Mutational analysis of a minibinder designed against endoribonuclease YbeY

The target is YbeY from Actinomycetota, an endoribonuclease involved in ribosomal RNA maturation. The site is a β-sheet face with adjoining loops and helices, where exposed hydrophobic side chains lie among acidic ones. All structures and binding outcomes here are computed predictions, not assay results.

Target sequence: MPEGNSKKIVVISNLLEKTLDADDATYIDVIDKRSGKNSEISLRSLEEFAKKIVEETAPKKRPLEMNVILLDPEEISALNERYLSKSGPTDVLAFPIDDPDGETDDSIYLMGDVCICPEVAARQAKEKGLNFEDEIALLLTHGILHLLGYDHYEESAEVEMKKMERILTQRYVKHLRDNDV

Starting 94-residue binder: MARIRIYRSGITVKIKNLDIDEVRDIKERVLERLEKRGIDIEDYVDEIDYKVTPSGSGILRFAPENRELAKEVVELIIEEMKEFGIDEYEVIEG

Computed backbone of the complex, before any changes:
Amino acid sequence: MPEGNSKKIVVISNLLEKTLDADDATYIDVIDKRSGKNSEISLRSLEEFAKKIVEETAPKKRPLEMNVILLDPEEISALNERYLSKSGPTDVLAFPIDDPDGETDDSIYLMGDVCICPEVAARQAKEKGLNFEDEIALLLTHGILHLLGYDHYEESAEVEMKKMERILTQRYVKHLRDNDV
Amino acid sequence: MARIRIYRSGITVKIKNLDIDEVRDIKERVLERLEKRGIDIEDYVDEIDYKVTPSGSGILRFAPENRELAKEVVELIIEEMKEFGIDEYEVIEG
């Protein structure tokens, strides 16, 4: 037995009394898996934006965790084909883990992953005449709402979700526009 | 990096960059070592969950019935993660 692990196990047992940060935390991990060297997006700004959206929209369950994952077109295309049976790269995919409406006794709520392809997003923003940061913000908001179960299988739900996406995006997009990179 | 979260309802481990075979192997090795220690694992089979997300995060959930078993499960998880080259982790109590 390693000494550190033995002491950690004792500390873990004594620390089953919670720390306040662990009980109330929203954990957002931003992971850049792209092979390119250009980083036109501040990962820290993206994390802060996602945290603002989640804090406003997610259930009261805490602690809570999600990932934002930046992928090249080939990588997101592979996910799109494998898990959604669709071909070609796309701008955003959302993969929920835990049920947002589920009852979980004092355990972490794992929201899931939002995968974004910034290259596809940049092309679509240019085609639409939109700012790149605005497009990324909208895609991430869209993905987060999908993790939370905002489905658009009905017309009324789709209209409401898109309205919510735009309101939330507009409210917090300054965190992406004001990055210092 | 791995996060091991300990709650009254169970243990959740999230490990980045594992495939499904690696997650399964960690789960199975932990269960084998518990069994070798004389712990009856049959009560936990239906409550032990594992998966890998499409983004490559491995997730393991264990539902030990008491604090003493929870400590043993966490210890074994940490040791098996090291066998798979995962030596950075944090332990978080909920």

Initially, binder strands 1 and 2 meet target Tyr27, Pro63, Glu65 and Ile108. Binder strands 3 and 4 and their connecting loop cover target Phe95, Ile97, Asp98 and Asp113. Each mutant is made from, and compared with, the incumbent, the best binder so far.

(1) Tyr7→Asn/Arg8→Lys/Glu79→Asn performs about as well as the incumbent in silico. On strand 1, Tyr7 lies against target Pro63, Asp106 and Ser107, whereas Asn7 only hydrogen-bonds to the Asp106 backbone. Loop residue 8 loses its salt bridge to target Asp106, and helical residue 79 stays outside the interface. The original contacts appear replaceable at this stage, though the starting design is retained.

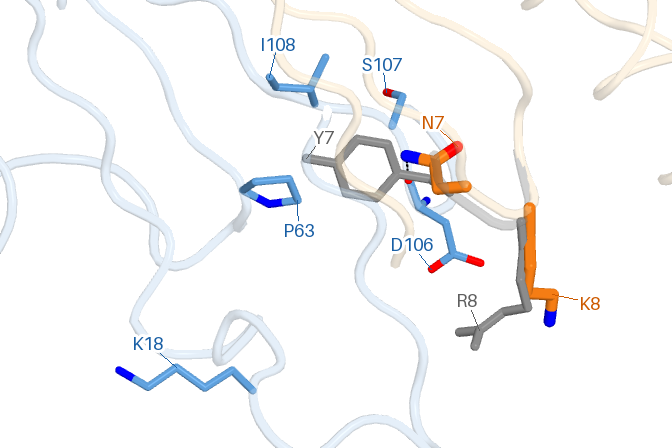
Tyr7→Asn/Arg8→Lys near target Pro63, Asp106 and Ser107, with old side chains gray, new ones orange and target residues blue. Dashes in these pictures mark polar contacts in a single prediction; a bond that most other predictions lack is treated as absent in the text.

(2) Ile11→Val/Gly94→Leu roughly ties with the incumbent and is not kept. Residue 11, on strand 2, makes no lasting contact in either form. Unlike glycine, the C-terminal Leu94 reaches target Leu20 and Pro63 in a shifted pose, but the pair brings no net benefit.

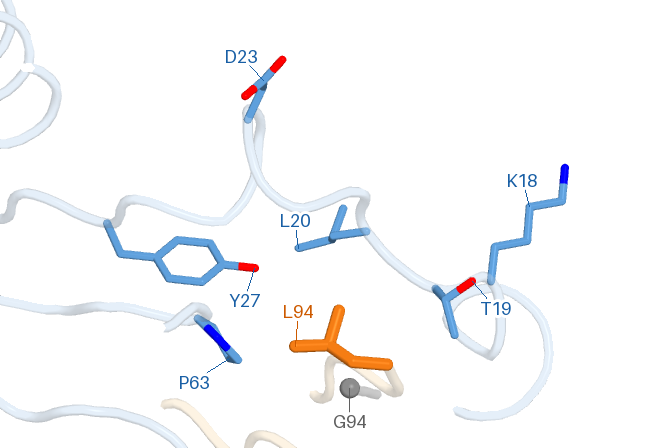
Gly94→Leu with target Leu20, Tyr27 and Pro63.

(3) With Lys51→Glu/Arg67→Tyr, performance is essentially unchanged, and the incumbent stands. Residue 51, on strand 3, only grazes target Ile97 with either charge. Tyr67, on helix 2, adds packing against target Leu16, perhaps offset by the loss of binder Arg8's salt bridge as the pose moves.

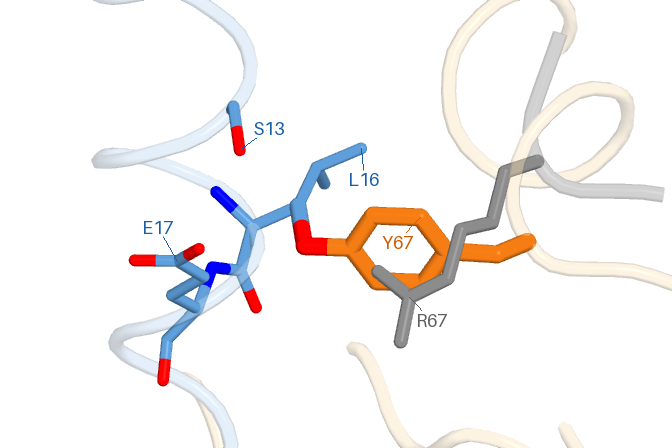
Arg67→Tyr with target Ser13, Leu16 and Glu17.

(4) Ser55→Lys/Arg61→Tyr underperforms in silico. In the incumbent, loop residue Ser55 hydrogen-bonds to target Lys33 and Asp113, while Arg61, on strand 4, pairs with target Asp98. The mutant cannot be placed reliably, so crowding at position 55 and loss of the charge pair are only plausible causes.

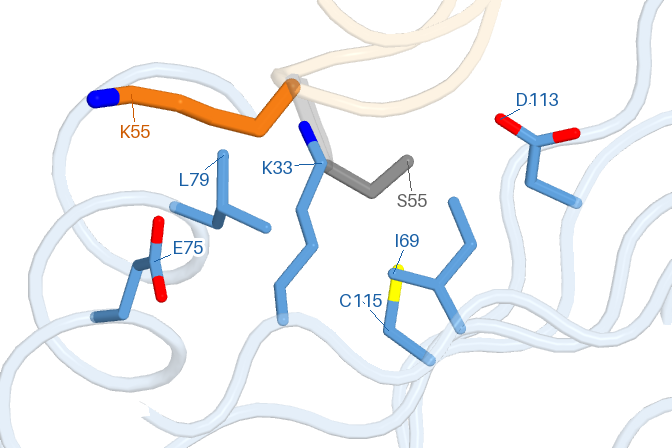
Ser55→Lys with target Lys33, Ile69 and Asp113.

(5) Tyr7→Leu/Val91→Trp is on a par with the incumbent, which remains in place. Leu7 preserves packing against target Pro63 and Ser107 and exchanges Asp106 for Ile108. On strand 5, residue 91 gains a hydrogen bond from its backbone to target Ser13. These gains may balance the polar contacts that binder Arg8 and Ser9 lose.

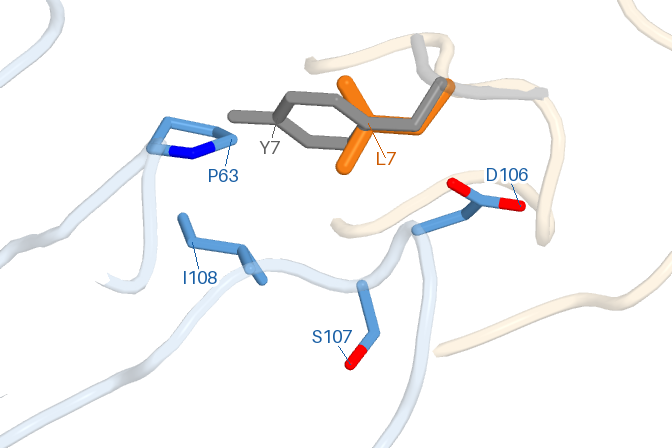
Tyr7→Leu with target Pro63, Ser107 and Ile108, the old binder overlaid on the new pose.

(6) The mutant Arg24→Glu/Thr53→Phe/Gly94→Leu underperforms the incumbent. Neither Arg24, on helix 1, nor Gly94 has a steady partner, but Thr53, on strand 3, touches target Ile97 and hydrogen-bonds to Asp113. Phenylalanine is bulkier and lacks the hydroxyl, a possible cause that cannot be checked because the modelled pose is uncertain.

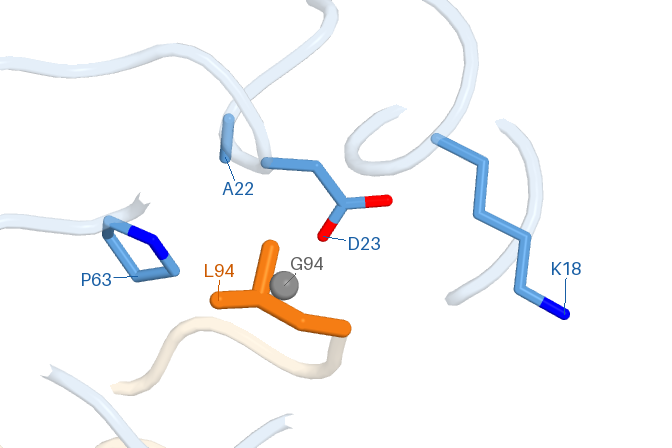
Gly94→Leu with target Ala22, Asp23 and Pro63.

(7) Arg5→Phe/Lys16→Met outperforms the incumbent by a wide margin in silico and replaces it. On strand 1, Arg5 lies against target Tyr27 and Ile108 and forms a salt bridge with Glu65. Phe5 packs against all three, suggesting that this patch suits an aromatic ring better than a charge. On strand 2, Lys16 skims target Asp29 and Ile31, while Met16 has no persistent contact in this model. The pose shifts, bringing binder Tyr7 onto target Arg62. Phe5 is the likelier contributor, but neither mutation is tested alone.

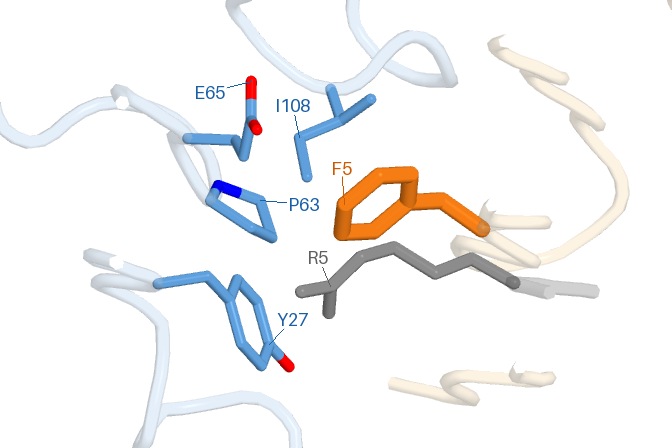
Arg5→Phe with target Tyr27, Glu65 and Ile108.

(8) Asn17→Asp/Pro64→Leu/Gly94→Leu outperforms the new incumbent, and all three mutations are carried forward. Loop residue Asp17 only brushes target Lys33, and residue 64, on strand 4, remains off the interface. Leu94 adds packing against target Tyr27 and Pro63, although binder Arg3 loses its salt bridge to target Asp29. Because mutants 2 and 6 carry the same leucine without improving, any benefit may depend on its companions, perhaps Phe5, which also touches Tyr27.

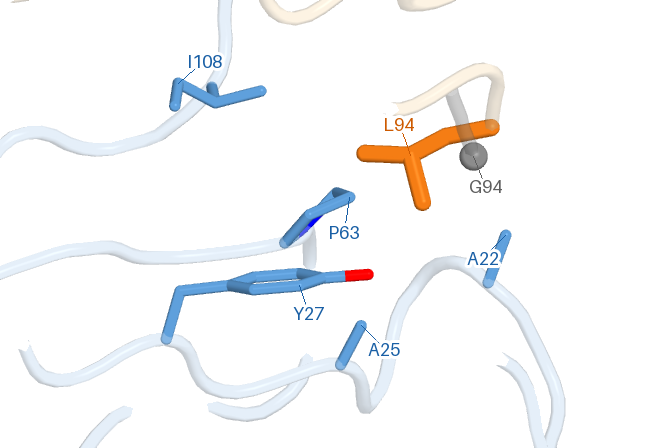
Gly94→Leu with target Tyr27, Pro63 and Ile108.

(9) Ser9→Val/Tyr89→Thr/Glu93→Arg underperforms severely. Loop residue 9 loses a marginal contact with target Asp106. On strand 5, Thr89 and Arg93 form backbone hydrogen bonds with target Leu16 and Lys18, and Arg93 pairs with Glu17. However, binder Tyr7 leaves target Arg62 and Pro63, so the new polar contacts may come at the cost of a better-packed pose.

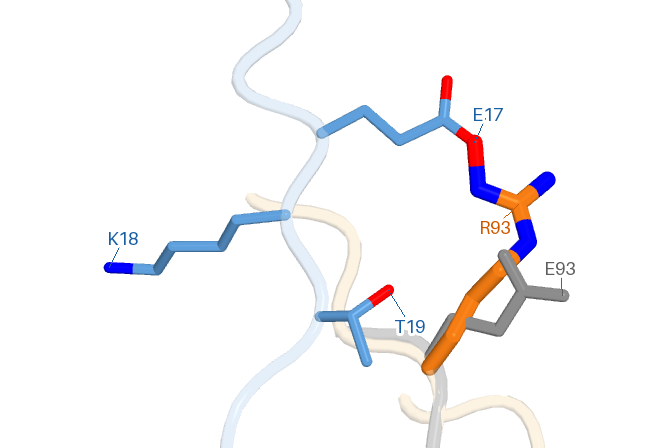
Glu93→Arg with target Glu17, Lys18 and Thr19, the old binder overlaid on the new pose.

(10) In silico, Tyr7→Ala/Arg61→Leu/Glu93→Lys underperforms the incumbent. Tyr7 by now hydrogen-bonds to target Asp23 and contacts Arg62, Pro63, Ser107 and Ile108, whereas alanine reaches only Asp106. Leu61 forfeits both the salt bridge to target Asp98 and packing against Leu110. New backbone hydrogen bonds from Lys93 to target Leu20 and Ala22 apparently do not compensate.

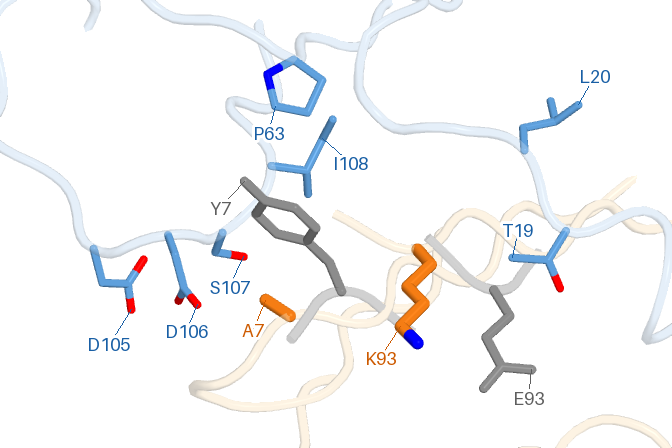
Tyr7→Ala/Glu93→Lys with target Leu20, Pro63 and Asp106.

(11) Phe5→Pro/Glu93→Ile falls far short of the incumbent. Pro5 loses the packing against target Tyr27, Glu65 and Ile108, while residue 93 remains peripheral. Proline also lacks the amide hydrogen used in strand pairing and may distort strand 1, consistent with binder Tyr7 slipping off target Arg62 and Pro63.

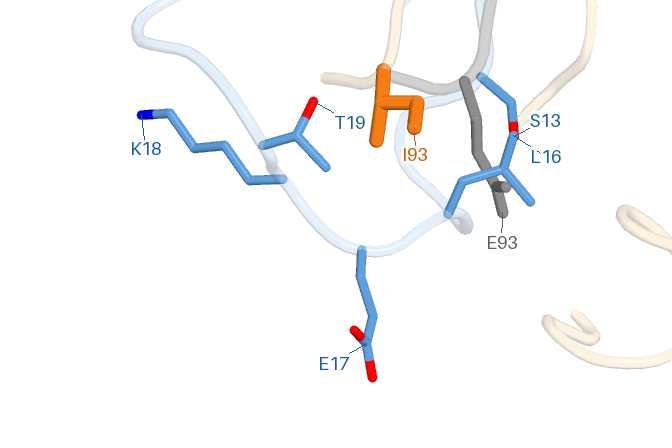
Glu93→Ile with target Leu16, Glu17 and Lys18.

(12) Val13→Ile/Leu94→Val underperforms in silico. Residue 13, on strand 2, has no steady target partner in either form. Val94 keeps target Pro63 but loses Tyr27, and binder Tyr7 is again displaced. Valine may be too short to span both residues, although an effect of Ile13 on the binder's fold cannot be excluded.

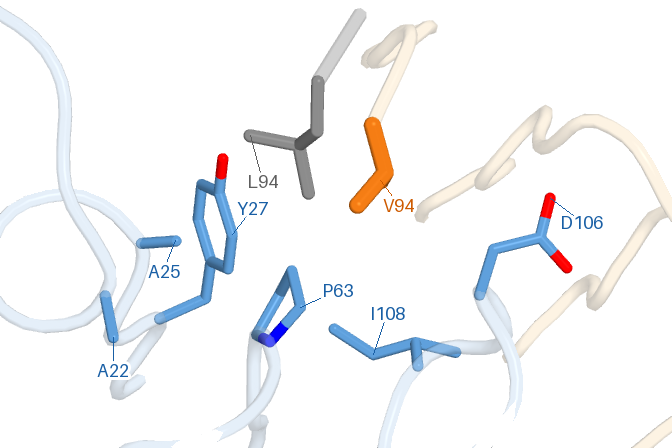
Leu94→Val with target Tyr27 and Pro63.

(13) The pair Arg8→Lys/Ser55→Tyr underperforms the incumbent. Lys8 reproduces arginine's contacts with target Asp105 and Asp106, which points to position 55. Tyr55 rests against target Lys33, Ile69 and Leu71, giving up serine's hydrogen bonds and its contact with Phe95. Nearby, binder Ser57 loses hydrogen bonds to target Asn67 and Asp113. The ring probably disrupts a compact polar network.

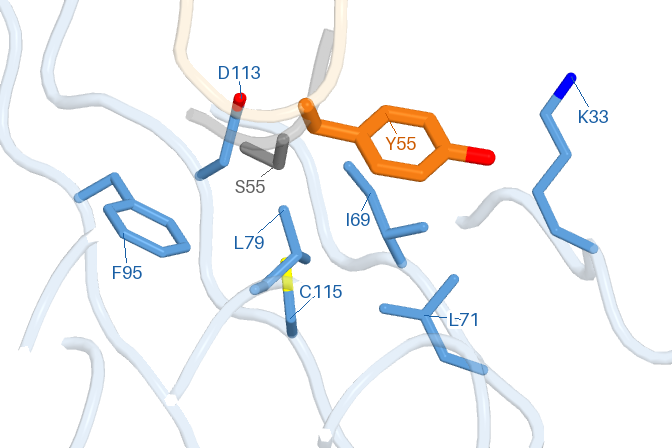
Ser55→Tyr with target Lys33, Ile69, Leu71 and Asp113.

(14) Met16→Trp/Thr53→Val/Pro54→Arg greatly underperforms in silico. Each position keeps its packing partners on the target: Ile31 for residue 16, Ile97 for residue 53, and Tyr83 and Phe95 for residue 54. Valine, however, cannot make threonine's hydrogen bond to target Asp113, and removing proline may loosen the loop. Binder Tyr7 also loses packing as the pose shifts, and no single cause is isolated.

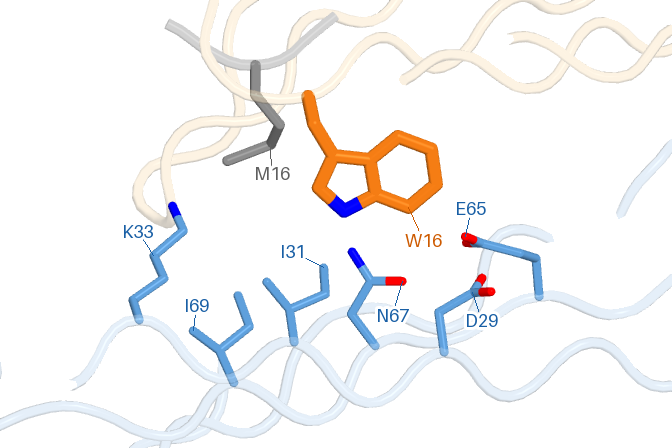
Met16→Trp with target Asp29, Ile31 and Lys33.

(15) Ser9→Val/Arg61→Met/Leu94→Ala underperforms by a large margin. Residue 9 still only grazes target Asp106. Uncharged Met61 loses target Asp98 and Leu110, and Ala94 retains Pro63 but not Tyr27. Weakening two separate parts of the interface at once may explain the size of the decline.

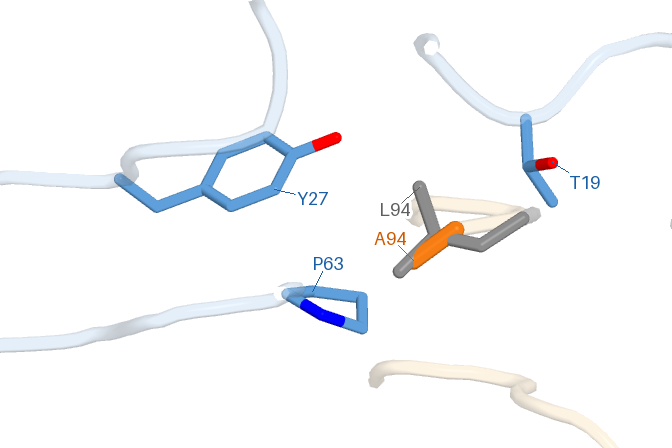
Leu94→Ala with target Tyr27 and Pro63, the old binder overlaid on the new pose.

The best design overall is mutant 8, which carries Arg5→Phe/Lys16→Met/Asn17→Asp/Pro64→Leu/Gly94→Leu. It far outperforms the starting binder in silico, and its interface is predicted with confidence.

Final sequence: MARIFIYRSGITVKIMDLDIDEVRDIKERVLERLEKRGIDIEDYVDEIDYKVTPSGSGILRFALENRELAKEVVELIIEEMKEFGIDEYEVIEL

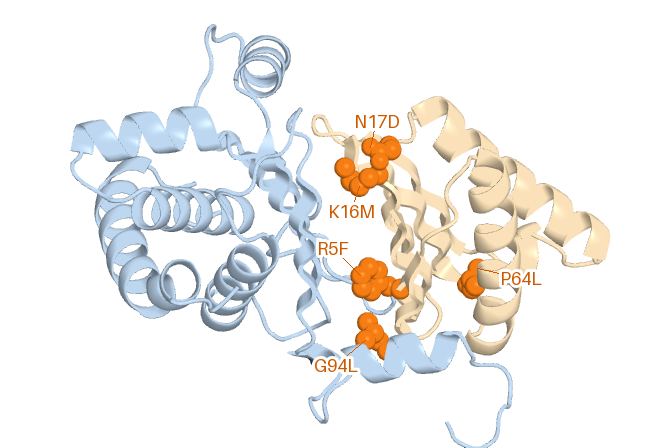
The final complex, with the target pale blue, the binder pale orange and side chains that differ from the start as orange spheres.

The predictions favor a binder that covers target Tyr27, Pro63 and Ile108 with large hydrophobic or aromatic side chains: phenylalanine at position 5, tyrosine at 7 and leucine at 94. Position 7 tolerates substitution in the starting design, but its packing against target Arg62 and Pro63 is lost in several later mutants that underperform. Around target Asp113, the models prefer small hydroxyl-bearing residues, namely binder Thr53, Ser55 and Ser57, with Pro54 and Ile59 covering the neighboring hydrophobic surface. Positive charge suits binder positions 14 and 61, opposite target Glu65 and Asp98.

The predictions disfavor proline at position 5, bulky replacements at 55, loss of the hydroxyl at 53, neutral residues at 61 and shortening of Leu94, although each is inferred from combined mutations. Extra polar contacts along binder strand 5 appear to be a poor exchange for the central packing.